# Tuning a minibinder against a beta-glucanase

Our target was a protein from Gammaproteobacteria annotated as a beta-glucanase, possibly just one domain of it. Its binding site combined helices, strands and loops, and offered aromatic surfaces alongside charged groups.

The target sequence: MNKILTFFATALLAIGCSSTLSPQAPATQAPAVLDYGDHTSQTLTTNAWKALIAGNYEHAIKYTEKCAELYEDRARAMQASLKAKAHIDKVHDYWALNDVGTSYFIKGEALTKLGKKNEAVAAYKVVRDELFYAQAWDPKGWFWSPADAAYPKINALSGDF

The starting binder, 63 residues in three helices: MSREERKEMLKEFLKSMLRYAKEEQGISEDSEQAEDFIEFLYELFEELGLITDEELREMFEEV

Computed backbone of the complex, before any changes:
């Protein structure tokens, strides 16, 4: 898991999506607000992976929740428009579906690490059951299905499929 | 579910992912890219303790 998470975060950053988080507010101010960057689904998903790899599980969850807040309606429309996984040369057209589906998978991973099994199962089930045409891209040159990966993750936590 | 039953279940989903890589994305099972993909899948599920790299390599040849 750690090597794969490192791969994902490193690879996503290597695609030329370079974000520098701003310095946090002074200690005498309100608690630092998480930096959502340009609020694109790509930036939010990239930052969610980075946070997960760094062990910042609560931050990873906040990034995934922001992604869903902004893009889930579009993701569901894209899911509904498909009868099968998009052909490889068209997969990027379904960017909201891909990034929101991936975000729910990351949220499941982070919640698992926090020991919040029921919440992790619920997050994995969204991508497995409702956003199942999402395809995550790895910069090493492949797409993978977070929905397919969610099945064994759910089973490990709950015994269900 | 027994450990063996969980392992067989995981294998079914891994075969699906391996088949998609081979059939739709053109990843040849004997390529350097296939080795990277096998490592990715191994690490994705490593914490479950149910599958090895070698088993993944064998499964990729089978699909």
């Amino acid at each position: 898991m750690n090597k794969i998470l490192t791969f994902f975060a490193t690879a996503l950053l290597a695609i030329g999506c370079s974000s520098t988080l701003s310095p946090q507010a002074p200690a005498t101010q309100a608690p630092a607000v998480l930096d959502y960057g340009d609020h694109t689904s790509q930036t939010l998903t990239t930052n969610a992976w980075k946070a997960l790899i760094a062990g910042n599980y609560e931050h990873a969850i906040k990034y995934t929740e922001k992604c869903a807040e902004l893009y889930e309606d579009r993701a569901r429309a894209m899911q509904a428009s498909l009868k099968a996984k998009a052909h490889i040369d068209k997969v990027h057209d379904y960017w909201a579906l891909n990034d929101v589906g991936t975000s729910y998978f990351i949220k499941g991973e982070a919640l698992t690490k926090l020991g919040k099994k029921n919440e992790a199962v619920a997050a994995y089930k969204v991508v497995r059951d409702e956003l199942f045409y999402a395809q995550a891209w790895d910069p090493k040159g492949w797409f993978w299905s977070p929905a397919d990966a969610a099945y064994p993750k759910i089973n490990a936590l709950s015994g269900d499929f | 579910m027994s450990r063996e039953e969980r392992k067989e279940m995981l294998k079914e989903f891994l075969k699906s992912m391996l088949r998609y890589a081979k059939e739709e994305q053109g990843i040849s099972e004997d390529s350097e890219q296939a080795e990277d993909f096998i490592e990715f899948l191994y690490e994705l599920f490593e914490e479950l303790g149910l599958i090895t790299d070698e088993e993944l390599r064998e499964m990729f040849e089978e699909v």

On the target, a strand segment carried W142, F143 and W144, a helix carried D148 through N155, and a nearby loop ran from K85 to I88. The binder laid its first two helices across this surface.

Every structure and every change in binding here was computed, and none was measured. Each mutant was made from the best design so far, the incumbent, and compared with it. Mutations always refer to the binder.

## 1. R6K

With R6K, in the first helix, predicted binding was stronger. The arginine had only grazed target N155. The lysine did the same and also brushed target D160 and F161. It may have placed its positive charge better near the aspartate, but contacts this light explained little. This mutant became the incumbent.

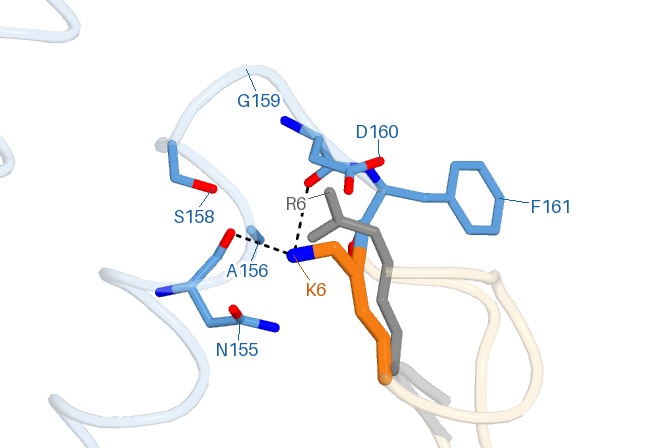
R6K beside target N155, D160 and F161, with the old side chain in gray, the new one in orange and target residues in blue. Each close-up shows one of several predicted models, with close polar atoms joined by dashes; the text follows the consensus of the predictions, so the two can differ.

## 2. I27V and F45A

Combining I27V with F45A made predicted binding far weaker. Binder I27, in the loop after the first helix, had rested on target W142. Binder F45, in the second helix, had covered target A149, P152 and K153. The mutant could not be placed reliably on the target. Both mutations removed hydrophobic bulk, a plausible cause, though their effects could not be separated. Neither was kept.

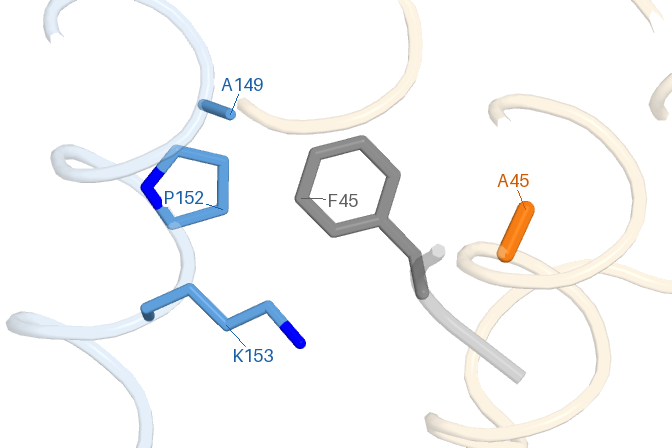
F45A near target A149, P152 and K153, with the mutant laid onto the earlier design's pose.

## 3. F13R and Q33K

For F13R together with Q33K, predicted binding was far stronger. In the first helix, the phenylalanine had lain against target Y151 and P152. The arginine still lay against Y151 and added a salt bridge to target D148: arginine can offer its flank to a ring and its tip to an acid. Nearby, binder S16 gained hydrogen bonds to target K85 and D148, and binder M9 reached target Y151.

In the second helix, K33 kept the glutamine's hydrogen bond to the backbone of target G141 but lost contact with target W142. The new polar network was an attractive explanation, although this mutant alone could not divide the credit. Both mutations joined R6K in the incumbent.

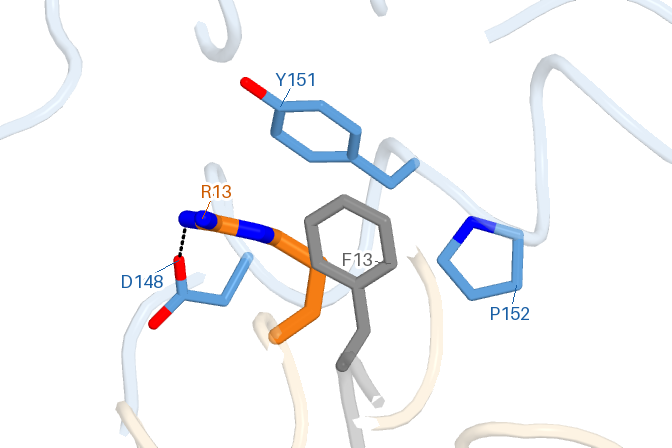
F13R with target D148, Y151 and P152.

## 4. K6R and Y20D

Predicted binding was weaker with K6R and Y20D. Binder Y20, in the first helix, had leaned on target K85 and Q135 and hydrogen-bonded to the backbone of target A86. Aspartate traded all that for a salt bridge to K85, and binder S16 lost its bond to that lysine. The restored R6 touched target N155, G159 and F161, yet arginine had already fared worse here than lysine. Either mutation could have contributed, and both were dropped.

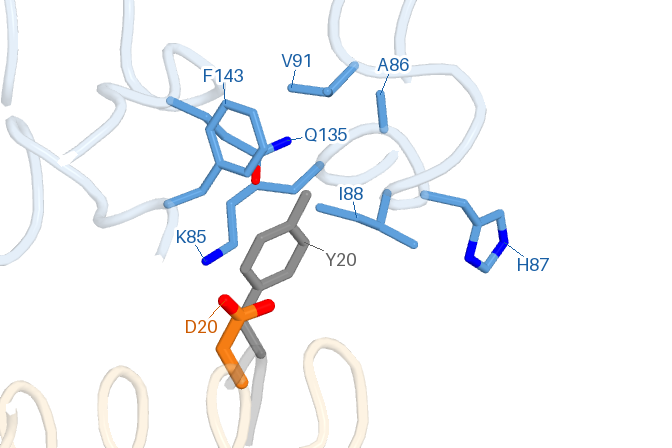
Y20D among target K85, A86, Q135 and F143.

## 5. E43V

E43V, in the second helix, left predicted binding far weaker. Glutamate and valine both touched target F7, so the local contacts did not explain it. Farther away, binder Y20 changed partners and binder M17 lost target W144. Losing a negative charge near target K3 may have mattered, as may valine's poor fit to helices. The glutamate stayed.

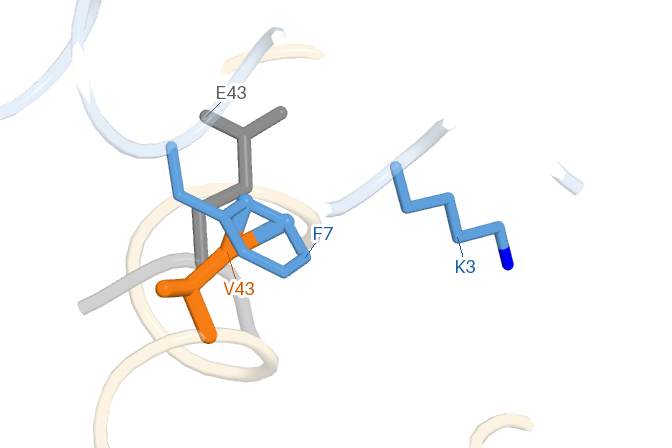
E43V beside target K3 and F7.

## 6. I51V

I51V left predicted binding essentially unchanged. Neither side chain at this loop position made lasting contact with the target, so trimming one methyl group presumably cost little. The incumbent remained.

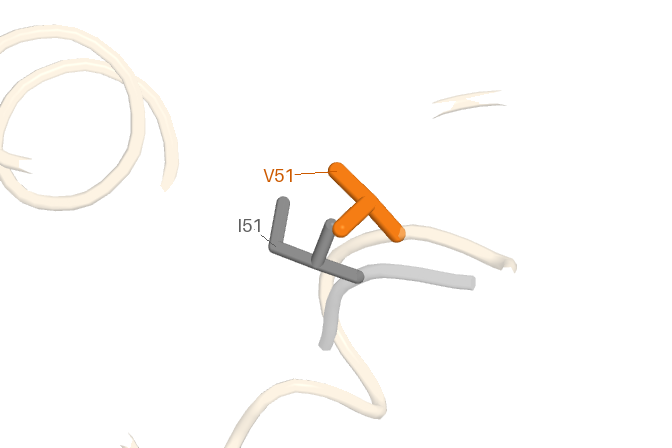
I51V, with no target residue close enough to draw.

## 7. Y20N and E61K

The pair Y20N and E61K gave weaker predicted binding. Asparagine only skimmed target K85, Q135 and F143, and lacked the tyrosine's bond to the backbone of target A86. Binder S16 again lost target K85. Position 61, in the third helix, stayed clear of the target with either residue. The smaller side chain at 20 was thus the likelier cause, though the charge reversal could not be excluded. Neither mutation was retained.

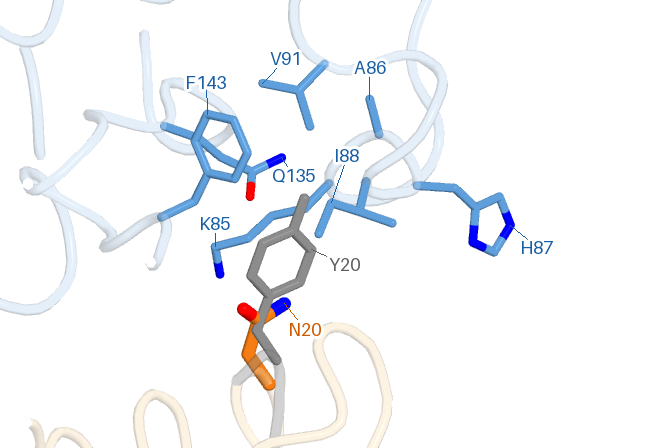
Y20N near target K85, A86, Q135 and F143.

## 8. L48F

Predicted binding held about level with L48F. The leucine, in the loop after the second helix, had no steady partner on the target, and the larger ring just reached target P152 and N155. Such glancing contact apparently added little, and the incumbent stood.

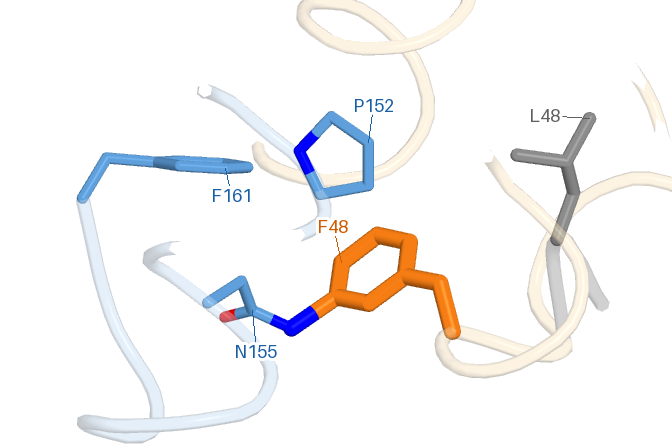
L48F near target P152, N155 and F161, with the old binder laid onto the new pose.

## 9. F45Y

F45Y made no appreciable difference to predicted binding. Tyrosine kept the contact with target P152, gave up target A149 and hydrogen-bonded to the backbone of target D148. The position seemed to accept either ring, with the new bond perhaps offsetting the lost packing. Phenylalanine was retained.

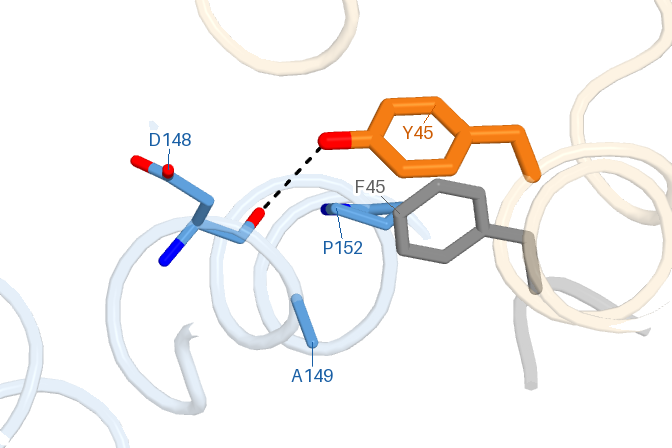
F45Y with target D148, A149 and P152.

## 10. Q25L and E43R

With Q25L and E43R, predicted binding was far weaker. Binder Q25, at the end of the first helix, had nestled against target I88, W142 and F143 and hydrogen-bonded to the F143 backbone. A leucine side chain cannot make that bond. Arginine, meanwhile, reversed the charge of binder E43, which had touched target F7. No dependable model of the complex emerged, and either mutation could have been responsible. Both were discarded.

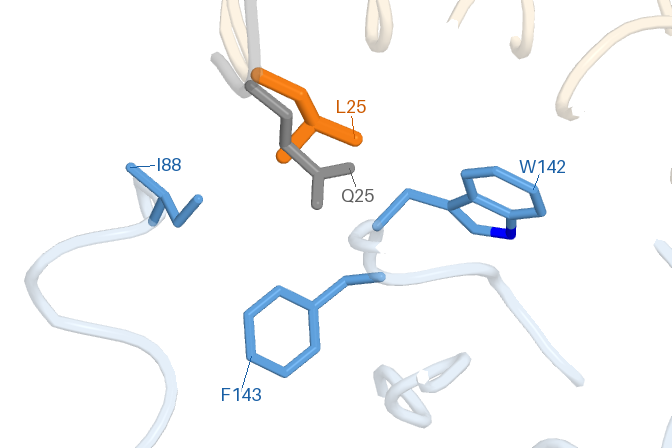
Q25L beside target I88, W142 and F143.

## 11. Y20R

Y20R on its own produced far weaker predicted binding. The arginine looked well connected: it kept the contact with target K85 and the bond to target A86, and hydrogen-bonded to target Q135. However, binder S16 lost its bonds to both target K85 and D148, and binder M17 lost target W144. All three replacements for Y20 had now coincided with loss of the S16 bond to K85, suggesting that the tyrosine helped organize this patch. A positive charge beside the lysine may have added to the cost. Y20 stayed.

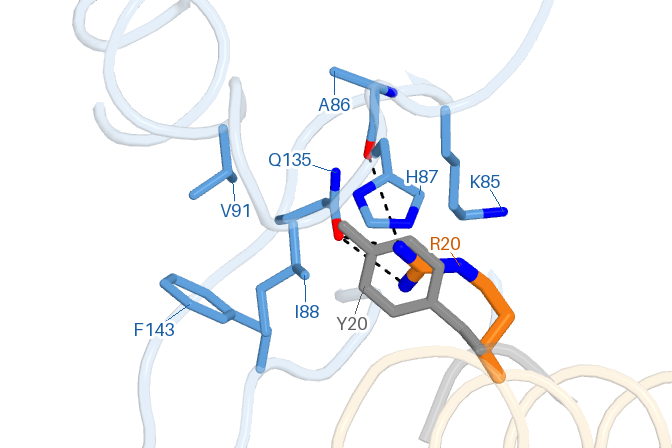
Y20R among target K85, A86, Q135 and F143.

## 12. Q25W and I27T

Q25W with I27T also made predicted binding far weaker. Tryptophan put a bulky ring where the glutamine had bonded to the backbone of target F143. Threonine put a smaller, polar group where the isoleucine had covered target W142. The binding pose was too uncertain to read new contacts from. Crowding and lost hydrophobic contact were both plausible, and the pair was set aside.

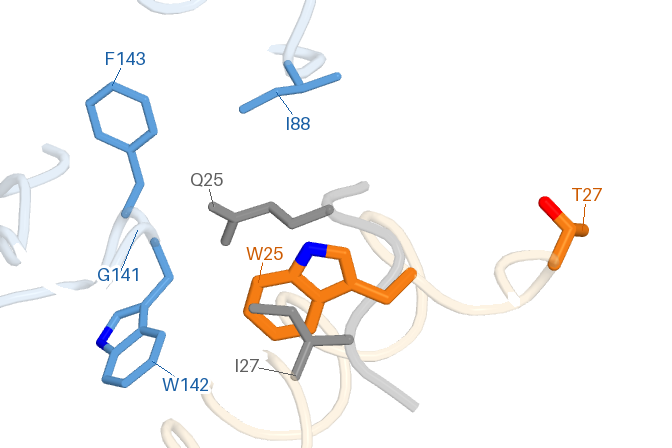
Q25W and I27T near target I88, G141, W142 and F143, with the mutant laid onto the earlier design's pose.

## 13. E24W

Predicted binding became far weaker with E24W. This first-helix glutamate had lain against target H87, hydrogen-bonding to it and to the backbone of target I88. Tryptophan still touched the histidine but made neither bond. A carboxylate accepts hydrogen bonds well, and a large ring was apparently no substitute. The incumbent kept E24.

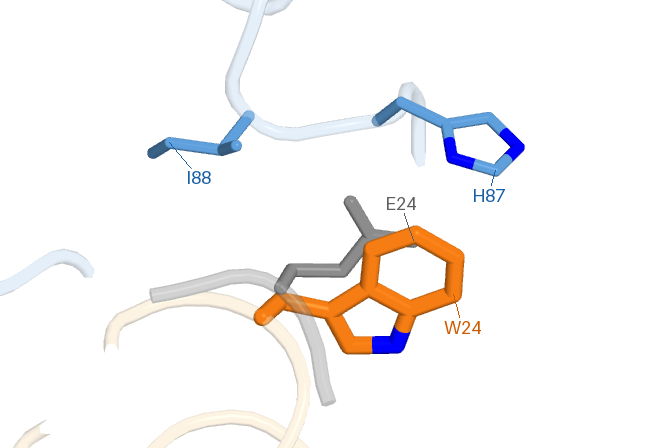
E24W beside target H87 and I88.

## 14. R13Q

R13Q resulted in weaker predicted binding. Glutamine preserved the contact with target Y151 but lost the salt bridge to target D148, and binder S16 lost target K85. Because position 13 changed alone, this supported a contribution from arginine to the gain in mutant 3, probably through its charge and reach. It left the role of K33 open. R13 was kept.

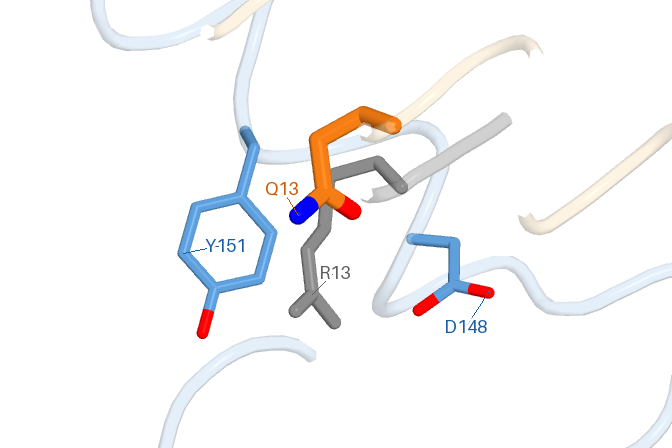
R13Q with target D148 and Y151.

## 15. E43D

With E43D, predicted binding was about the same. The shorter aspartate lost target F7 and found no other steady partner. Valine had kept that contact and fared much worse, so touching F7 was unlikely to be what mattered. The negative charge was the better candidate, although no salt bridge was seen. The incumbent was unchanged.

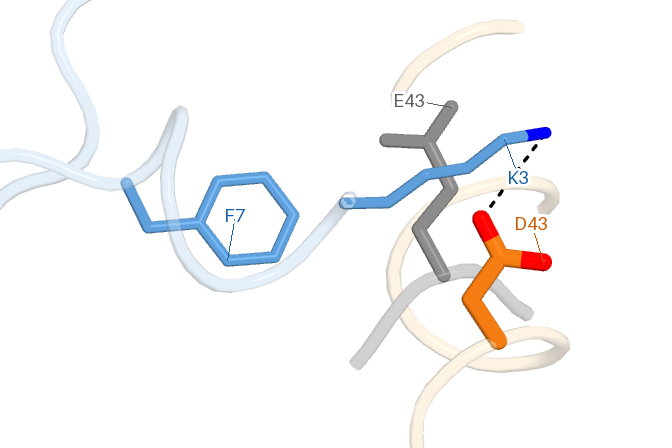
E43D near target K3 and F7.

## 16. E24Y

E24Y led to far weaker predicted binding. Tyrosine lay against target H87 and I88 but, like tryptophan, made neither of the glutamate's hydrogen bonds. Two aromatic replacements thus suggested that this loop needed a well-placed acceptor more than extra surface. The mutation was not kept.

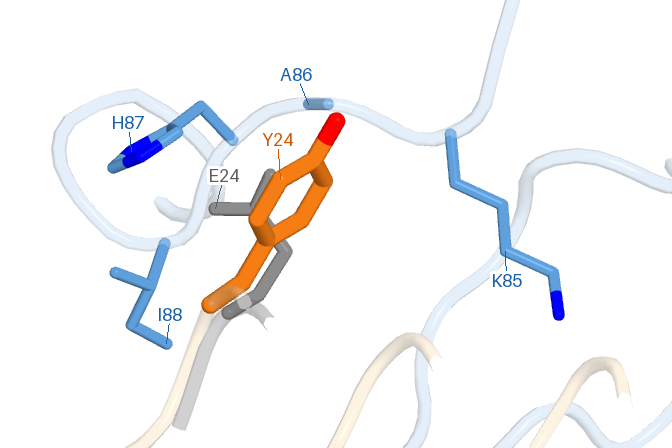
E24Y beside target K85, A86, H87 and I88.

## What this target wanted

The best design was mutant 3, carrying R6K, F13R and Q33K. Its predicted binding was far stronger than that of the starting binder, and its interface was modelled with confidence.

Its sequence: MSREEKKEMLKERLKSMLRYAKEEQGISEDSEKAEDFIEFLYELFEELGLITDEELREMFEEV

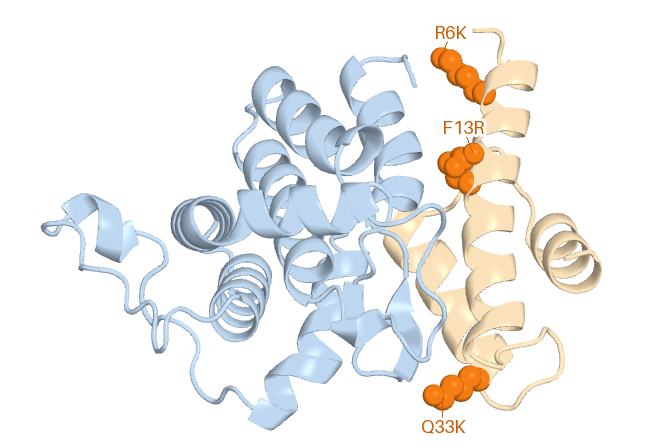
The final complex, with the target in pale blue, the binder in pale orange and the side chains that differ from the start as orange spheres.

Along the binder's first helix, the predictions favored precise polar pairing: R13 with target D148, S16 with target K85 and D148, and E24 with target H87 and the I88 backbone. They favored tyrosine at 20 and, at the periphery, lysine over arginine at 6. Binder Q25 bonded to the backbone of target F143, though it was only ever changed alongside another residue.

Hydrophobic side chains carried much of the rest. Binder M17, I27, F37, F40 and L44 covered target W142 and W144, a role inferred mainly from the modelled contacts. Position 45 took either phenylalanine or tyrosine against target P152, and position 43 took either acidic residue. The mutations tried at 48 and 51 made little difference.

The predictions argued against aromatic rings at 24, arginine or small polar residues at 20, and giving up the charge at 13 or 43. They also urged caution over replacing Q25 or shrinking I27 and F45.